Substitutions in a nanobody directed at CutA

The starting design is a nanobody (VHH) modelled against the divalent-cation tolerance protein CutA from a Euryarchaeota archaeon. It sits on a mostly helical patch of the target and touches it with all three CDR loops.

Target: MGNILWLLKTTLPDSWREFEVTSFAQTLVESGAACVQHHKVSSTYKWEGQVQSDTEWSLQVKVSDSNKQSVISKIEEEHPYDVPQIVIHECDASADYSEWVNSQ

Starting design: QVQLVESGGGLVQAGGSLRLSCAASGSDSRPYFMGWYRQAPGKQRDFLAVINLNGLTDYADSVKGRFTISRDNAKNTAYLQMNSLKVEDTAVYYCAASETFSLEFDYWGQGTQVTVSS

Predicted structure:
């Protein structure tokens, strides 16, 4: 028996205030996410041929297999970037926590 | 287009209370964010409070504890309860709305005058 949940990761621009980030997270919960966490991260990447380092908001989304696609679609619909980061992890979790996530 | 109509302004004595209303109407059903700003003569428009569709709020430090924003999504209306009013609260109060996750509001009401007398 697997204690499986899905972890989605996306980012939002540093220029957003916490009010905006939390509002976005709330729409993901309404679309089926069980829990959304966020924090500031430093990101290093190449953009238009130049290596950049700046700050972003990182969001971690816990969701059931059955709700996963609806949350991914919501991220794609509402995200401020044309090509947002959406990294998808299948995860083992503790039995009680995975049960709670999968009941959402 | 979203149209915003403020009401509830008027004259009140210092220490008193007023409740402002902002009814939103137009082509879209419900703005993600609704907020309140004010502008005293000769000053810039100041942020007061904002609320999202789920009831999450944020306030300017200057009014925290005295003002409370709320909304009724069924009526598409936001409210600003103003308690313990001071003479320096005298201003035109503006409602604002955004249909995106942006605090750079696109829609503004015409404003309602609040005058606090000593």
């Amino acid at each position: 028996m697997g204690n499986i949940l899905w972890l989605l990761k996306t980012t939002l621009p540093d220029s957003w205030r916490e009010f905006e980030v939390t509002s976005f997270a709330q729409t993901l919960v309404e679309s089926g996410a069980a829990c959304v966490q966020h924090h500031k991260v430093s990101s290093t990447y190449k953009w238009e041929g130049q290596v950049q380092s700046d700050t972003e908001w990182s969001l971690q989304v816990k969701v059931s297999d059955s709700n996963k696609q609806s949350v991914i679609s919501k991220i794609e619909e509402e995200h401020p970037y044309d090509v947002p980061q959406i990294v998808i992890h299948e995860c083992d979790a503790s039995a009680d926590y995975s049960e709670w996530v999968n009941s959402q | 287009q979203v149209q915003l109509v403020e009401s509830g302004g008027g004259l009140v004595q210092a220490g008193g209370s007023l409740r402002l209303s902002c009814a939103a109407s137009g082509s879209d059903s419900r703005p993600y964010f609704m907020g309140w700003y004010r502008q005293a003569p000769g000053k810039q428009r100041d942020f007061l409070a904002v609320i999202n569709l789920n009831g999450l709020t944020d306030y300017a430090d200057s009014v925290k504890g005295r003002f409370t924003i709320s909304r009724d999504n069924a009526k598409n209306t936001a409210y600003l309860q103003m308690n313990s009013l001071k003479v320096e609260d005298t201003a035109v109060y503006y409602c604002a709305a955004s249909e995106t996750f942006s605090l750079e509001f696109d829609y503004w009401g015409q404003g309602t005058q609040v005058t606090v007398s000593s």

Residues are numbered sequentially along each chain, not by an antibody scheme. In CDR1, binder F33 lies against target F19, E20 and S23. In CDR2, V50, N52 and L56 gather around target F19, while N52, N54 and D58 make polar contacts. In CDR3, F101 and L103 cover a surface that includes target W16, R17, E20 and F24. Every structure and effect on binding described here is computed, not measured. Each round modifies the incumbent, the best design so far.

Round 1. S102→K replaces a CDR3 serine that only grazes target E20. With this substitution, the target is predicted to find the binder a looser partner. The lysine forms a salt bridge with target E20 and rests on W16, but binder N54 loses its hydrogen bond to target E30. An exposed salt bridge may be worth too little to offset that loss. The starting design remains the incumbent.

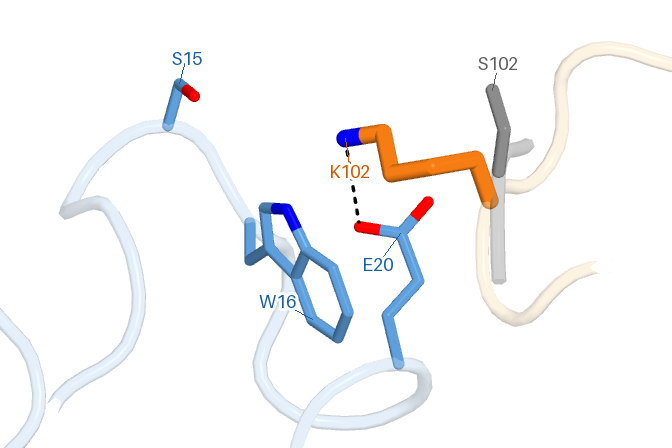
S102→K beside target S15, W16 and E20, with the old side chain in gray, the new one in orange and target residues in blue. Each close-up shows one of several predicted models, with close polar atoms joined by dashes; the text goes by what most predictions agree on, which may be fewer bonds.

Round 2. D58→N removes the charge from a CDR2 aspartate that pairs with target R17. The variant is expected to keep about the affinity of the incumbent, and is not adopted. The asparagine gives up the salt bridge and lies against target F19, which suggests that the charge pair is dispensable.

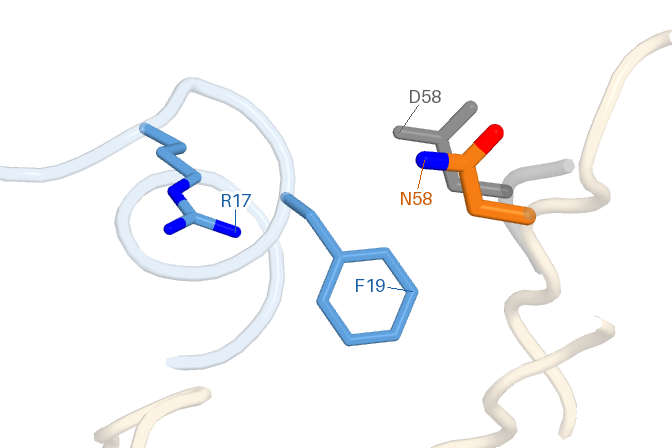
D58→N with target R17 and F19.

Round 3. N52→K/D58→G alters two CDR2 residues: N52, which touches target F19 and hydrogen-bonds to S23 and Q26, and D58, the partner of target R17. The binder shows a large predicted loss in affinity, and the pair is dropped. No reliable bound arrangement emerges. A long, charged lysine may not fit the asparagine's site, and glycine may loosen the backbone, but the two effects cannot be separated.

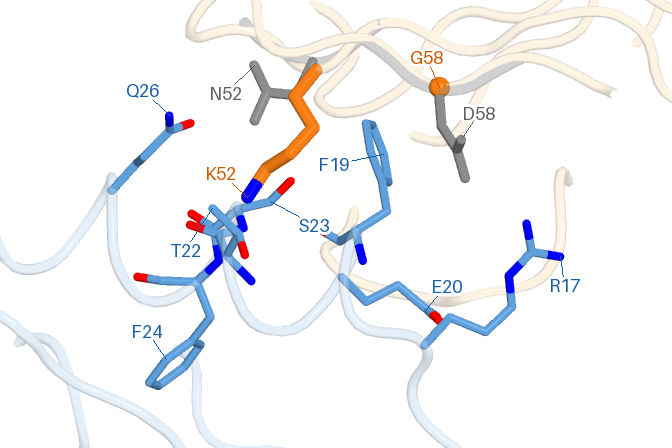
N52→K/D58→G laid onto the earlier design's pose, near target R17, F19, S23 and Q26.

Round 4. N54→F/L103→M changes both edges of the interface. In CDR2, N54 touches target Q26 and hydrogen-bonds to E30; in CDR3, L103 lies against target R17, F19 and E20, with a backbone hydrogen bond to E20. With both swapped in, the nanobody ends up a stronger binder in the model and becomes the incumbent. F54 trades the hydrogen bond for packing along target Q26, T27 and E30, while M103 keeps the leucine's contacts. Either the broader ring or the more flexible methionine could account for the gain.

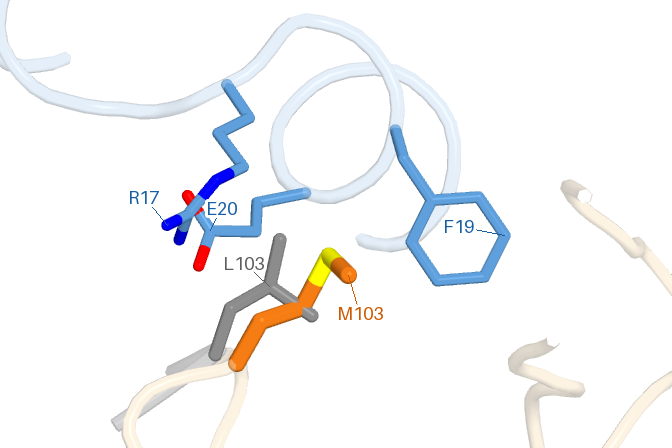
L103→M with target R17, F19 and E20.

Round 5. F54→N reverts the ring that covers target Q26, T27 and E30, leaving M103 in place. The target is predicted to find this an essentially unchanged partner, so the incumbent keeps F54. The hydrogen bond to target E30 returns, and binder Y32 shifts from target S23 and T27 to a hydrogen bond with E78. Position 54 evidently accepts either chemistry, which points to M103 as the likelier source of the preceding gain.

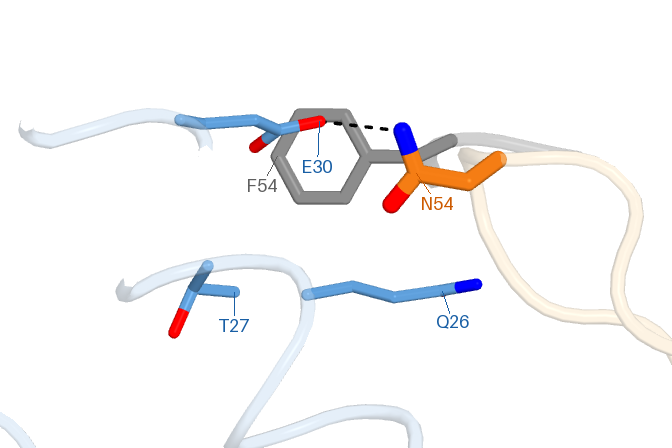
F54→N with target Q26, T27 and E30.

Round 6. S102→W puts a large aromatic group in place of the serine that brushes target E20. The variant is expected to lose much of its affinity and is set aside. The tryptophan reaches target W16 and P80, but binder F33 loses contact with target E20, and binder F101 with target S23. Its bulk probably pushes these central residues out of place.

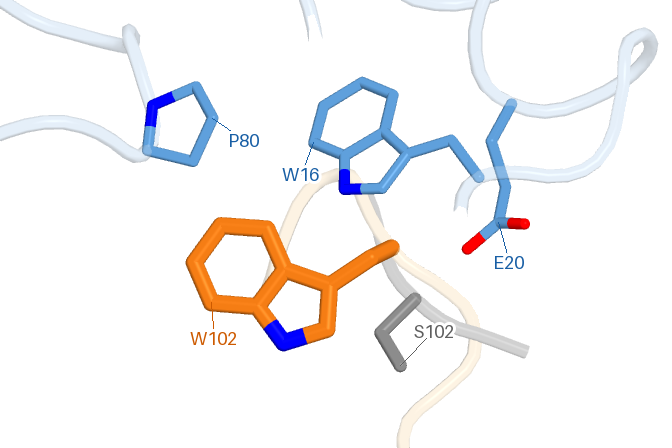
S102→W with target W16, E20 and P80.

Round 7. L56→I/D58→E modifies two CDR2 residues that lie against target F19 in the incumbent, with L56 also touching target T22. The binder shows a computed loss in affinity, and neither substitution is kept. E58 forms a salt bridge with target R17, while I56 holds F19 but exchanges T22 for Q26. Binder Y32 again moves toward target E78. The salt bridge apparently cannot make up for the altered packing, although neither substitution is isolated here.

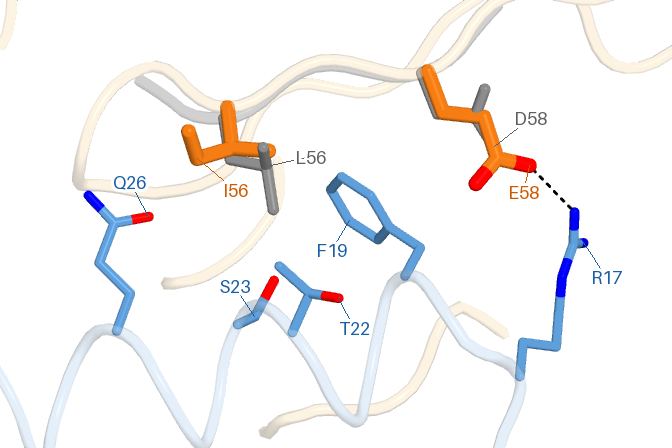
L56→I/D58→E with target R17, F19, T22 and Q26.

Round 8. D58→L makes the aspartate beside target F19 nonpolar. The result is a stronger predicted binder, which becomes the incumbent. The leucine also rests on target F19, and binder Y32 loses its contact with target T27. A hydrocarbon side chain plausibly suits the aromatic ring better than a carboxylate, which is costly to shield from water.

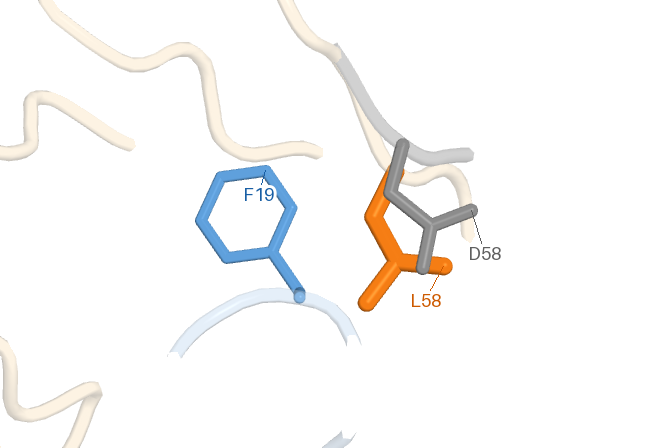
D58→L with target F19.

Round 9. S102→K is applied to the present incumbent, whose serine still makes only marginal contact with target E20. The target is predicted to find the variant an equivalent partner, and the serine stays. The lysine again touches target W16 and pairs with E20. Unlike in round 1, binder position 54 has no hydrogen bond to lose, which may explain the milder result; the salt bridge brings no net gain in either background.

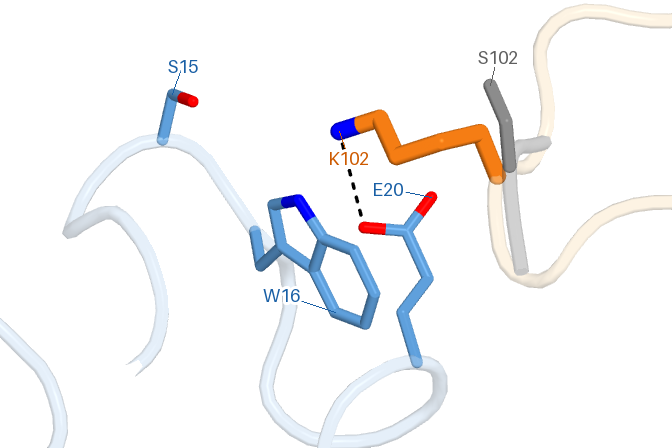
S102→K with target S15, W16 and E20.

Round 10. F101→T shrinks the CDR3 residue that spans target W16, S23, F24, T27 and E78. The variant is expected to lose affinity and is not carried forward. Threonine retains target W16, S23 and F24 but falls short of T27 and E78, although binder Y32 regains T27. A small, partly polar side chain probably leaves this largely nonpolar site underfilled.

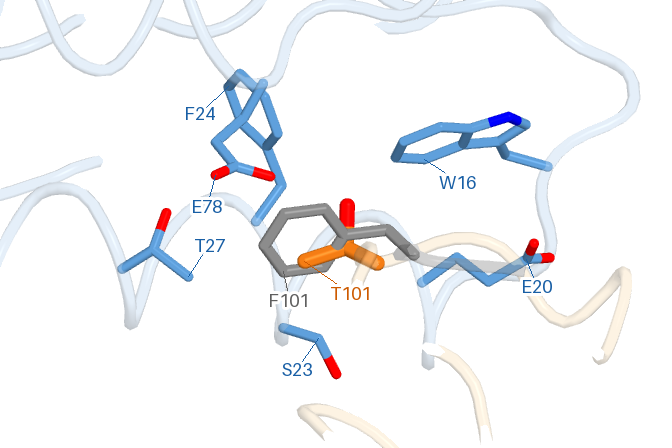
F101→T with target W16, S23, F24, T27 and E78.

Round 11. L56→I is made alone, at the leucine that contacts target F19 and T22. The binder shows a large predicted loss in affinity, so L56 stays. As in round 7, isoleucine leaves target T22 for Q26 while keeping F19. The two side chains are equal in size and similarly hydrophobic, so shape is the likely cause: isoleucine branches closer to the backbone.

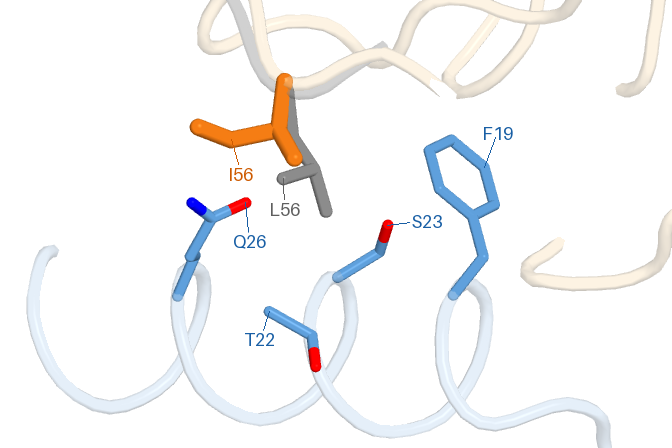
L56→I with target F19, T22, S23 and Q26.

Round 12. L56→E introduces a charge at the same site against target F19 and T22. The nanobody ends up a weaker binder in the model, and the incumbent stands. Glutamate only skims target F19 and Q26, probably because a carboxylate favors water over this surface. The contacts do not explain why it fares less badly than isoleucine.

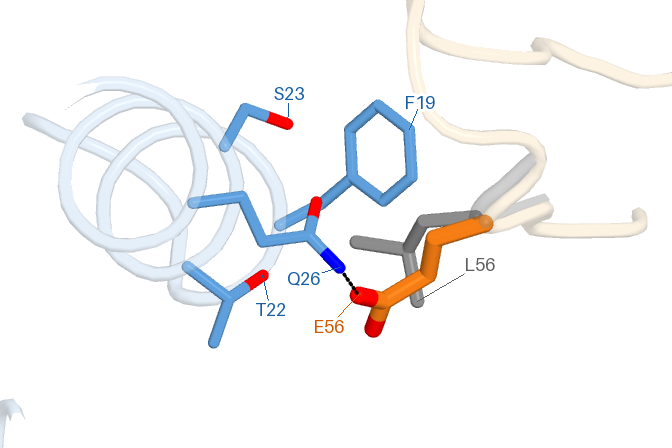
L56→E with target F19, T22, S23 and Q26.

Round 13. F33→Y/L56→Q adds polarity to the CDR1 ring on target F19, E20 and S23 and to the CDR2 leucine on target F19 and T22. The target is predicted to find the variant a looser partner, and the pair is discarded. Y33 keeps the phenylalanine's contacts, Q56 exchanges target T22 for Q26, and binder N52 picks up target F19. The loss of T22 fits the other replacements of L56, but a cost from the tyrosine hydroxyl cannot be excluded.

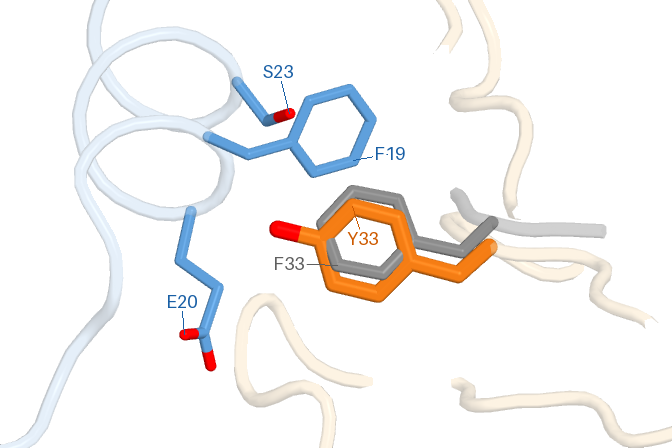
F33→Y with target F19, E20 and S23.

Round 14. Y32→K replaces a CDR1 tyrosine that now lies against target E78 and hydrogen-bonds to it. The variant is expected to gain affinity and becomes the incumbent. The lysine forms a salt bridge with target E78. Tyrosine has shifted between partners in earlier models, and a flexible, positive side chain may be a better match for this acidic edge of the site.

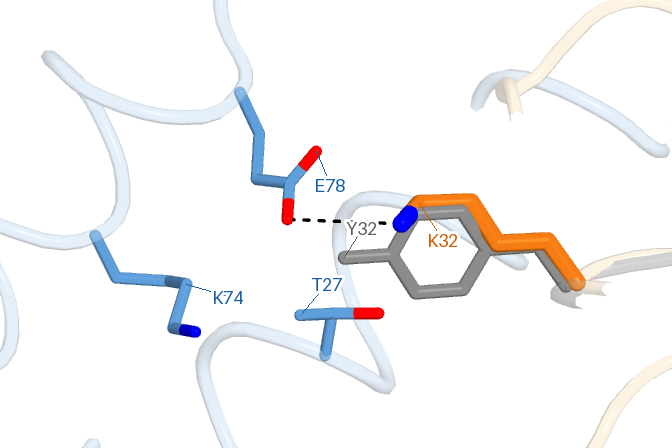
Y32→K with target T27, K74 and E78.

Round 15. V50→R replaces a small CDR2 residue that sits against target F19. The binder shows a large computed loss in affinity, and the valine is retained. The model cannot place this variant on the target with confidence. Arginine is probably too long and too polar for the nonpolar cluster around target F19, and it may also be repelled by target R17.

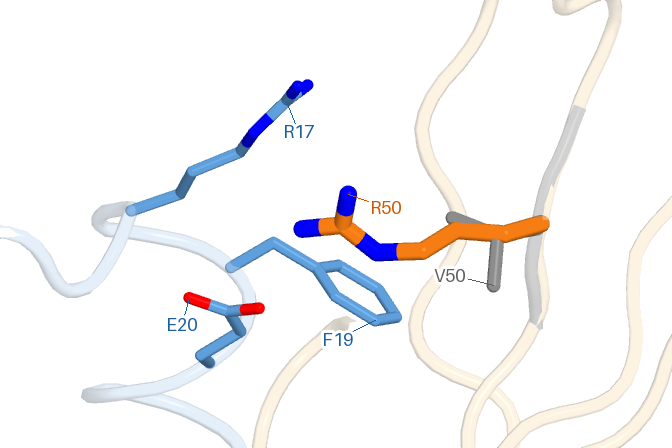
V50→R laid onto the earlier design's pose, with target R17, F19 and E20.

Round 16. L58→D restores the original aspartate in place of the leucine on target F19. The nanobody is predicted to bind much like the incumbent, which keeps L58. The aspartate makes little contact with target F19, yet at no evident cost. The advantage of leucine in round 8 therefore seems to depend on the rest of the design.

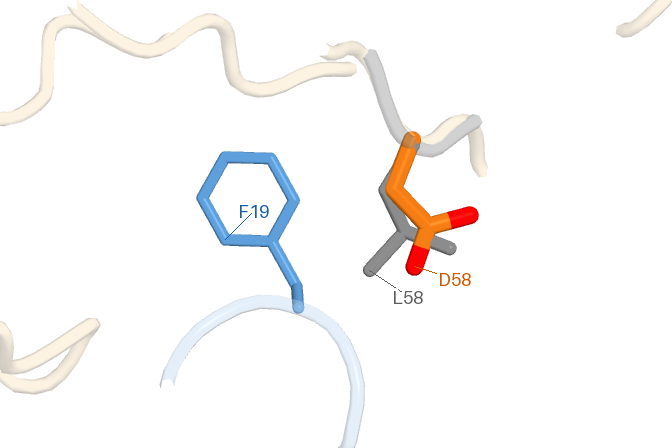
L58→D with target F19.

Round 17. K32→R/M103→Y enlarges the lysine paired with target E78 and the methionine on target R17, F19 and E20. The target is predicted to find this a looser partner, so neither substitution is kept. R32 preserves the salt bridge, and Y103 preserves both the packing and the backbone hydrogen bond to target E20. Binder N52 shifts its packing from target S23 to F19. These contacts neither explain the loss nor assign it to one substitution.

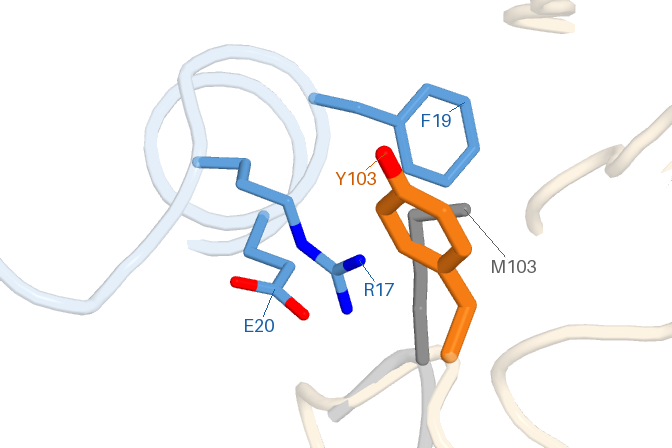
M103→Y with target R17, F19 and E20.

Round 18. F101→L places an aliphatic side chain in the site formed by target W16, S23, F24, T27 and E78. The variant is expected to roughly match the incumbent's affinity, and F101 stays. Leucine loses only target T27 from that set, while binder N52 no longer packs against target S23. Taken with the threonine result, this suggests that the site needs nonpolar bulk more than an aromatic ring.

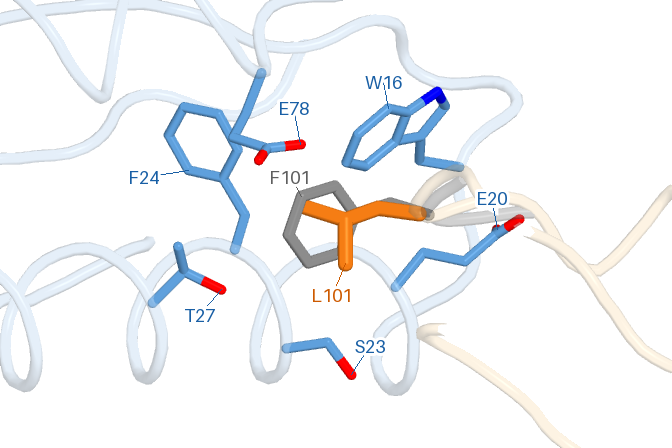
F101→L with target W16, S23, F24, T27 and E78.

Round 19. I51→V/N52→L changes adjacent CDR2 residues: I51 is at the fringe of target F19, and N52 hydrogen-bonds to target S23 and Q26. The binder shows a large predicted loss in affinity, and the incumbent stands. V51 has no lasting target contact, and L52 touches target S23 and Q26 without the hydrogen bonds. Leaving those polar groups unpaired is the likely cost, although the valine may contribute.

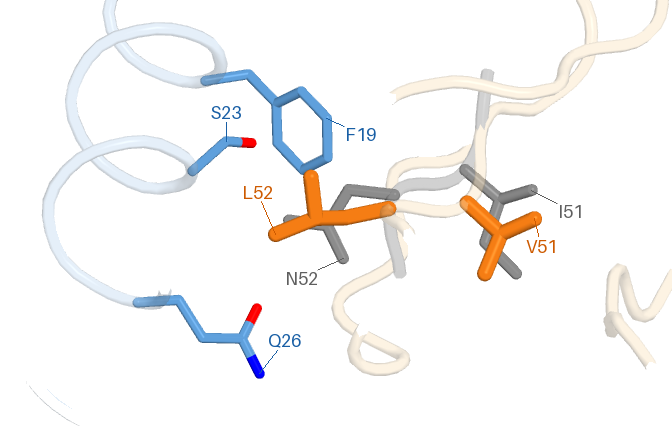
I51→V/N52→L with target F19, S23 and Q26.

The best design overall is the incumbent from round 14, which carries Y32→K/N54→F/D58→L/L103→M. Its interface is modelled with confidence, and it is predicted to bind far better than the starting design.

Final design: QVQLVESGGGLVQAGGSLRLSCAASGSDSRPKFMGWYRQAPGKQRDFLAVINLFGLTLYADSVKGRFTISRDNAKNTAYLQMNSLKVEDTAVYYCAASETFSMEFDYWGQGTQVTVSS

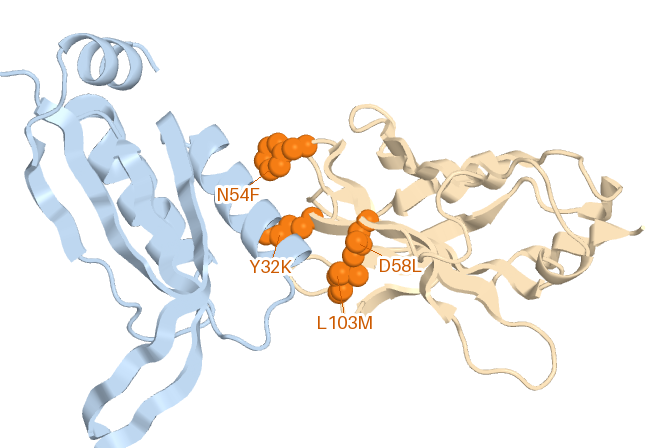
The whole final complex, with the target in pale blue, the binder in pale orange and the side chains that differ from the start as orange spheres.

For this target, the predictions favor a closely fitted nonpolar cluster around target F19, made of binder F33, V50, L56 and M103. Position 56 prefers leucine, the only residue tried there that also reaches target T22. Position 103 does best with methionine and holds target E20 through its backbone. Position 101 needs a sizeable hydrophobic side chain, phenylalanine or leucine, against target W16 and F24. The favored polar contacts are an asparagine at 52, hydrogen-bonded to target S23 and Q26, and a lysine at 32, paired with target E78. Positions 54 and 58 are more permissive, and added salt bridges from 58 or 102 bring no predicted gain.

The predictions argue against arginine at 50, isoleucine or a polar residue at 56, threonine at 101 and tryptophan at 102. They also argue against replacing N52, although that position was only ever changed alongside another.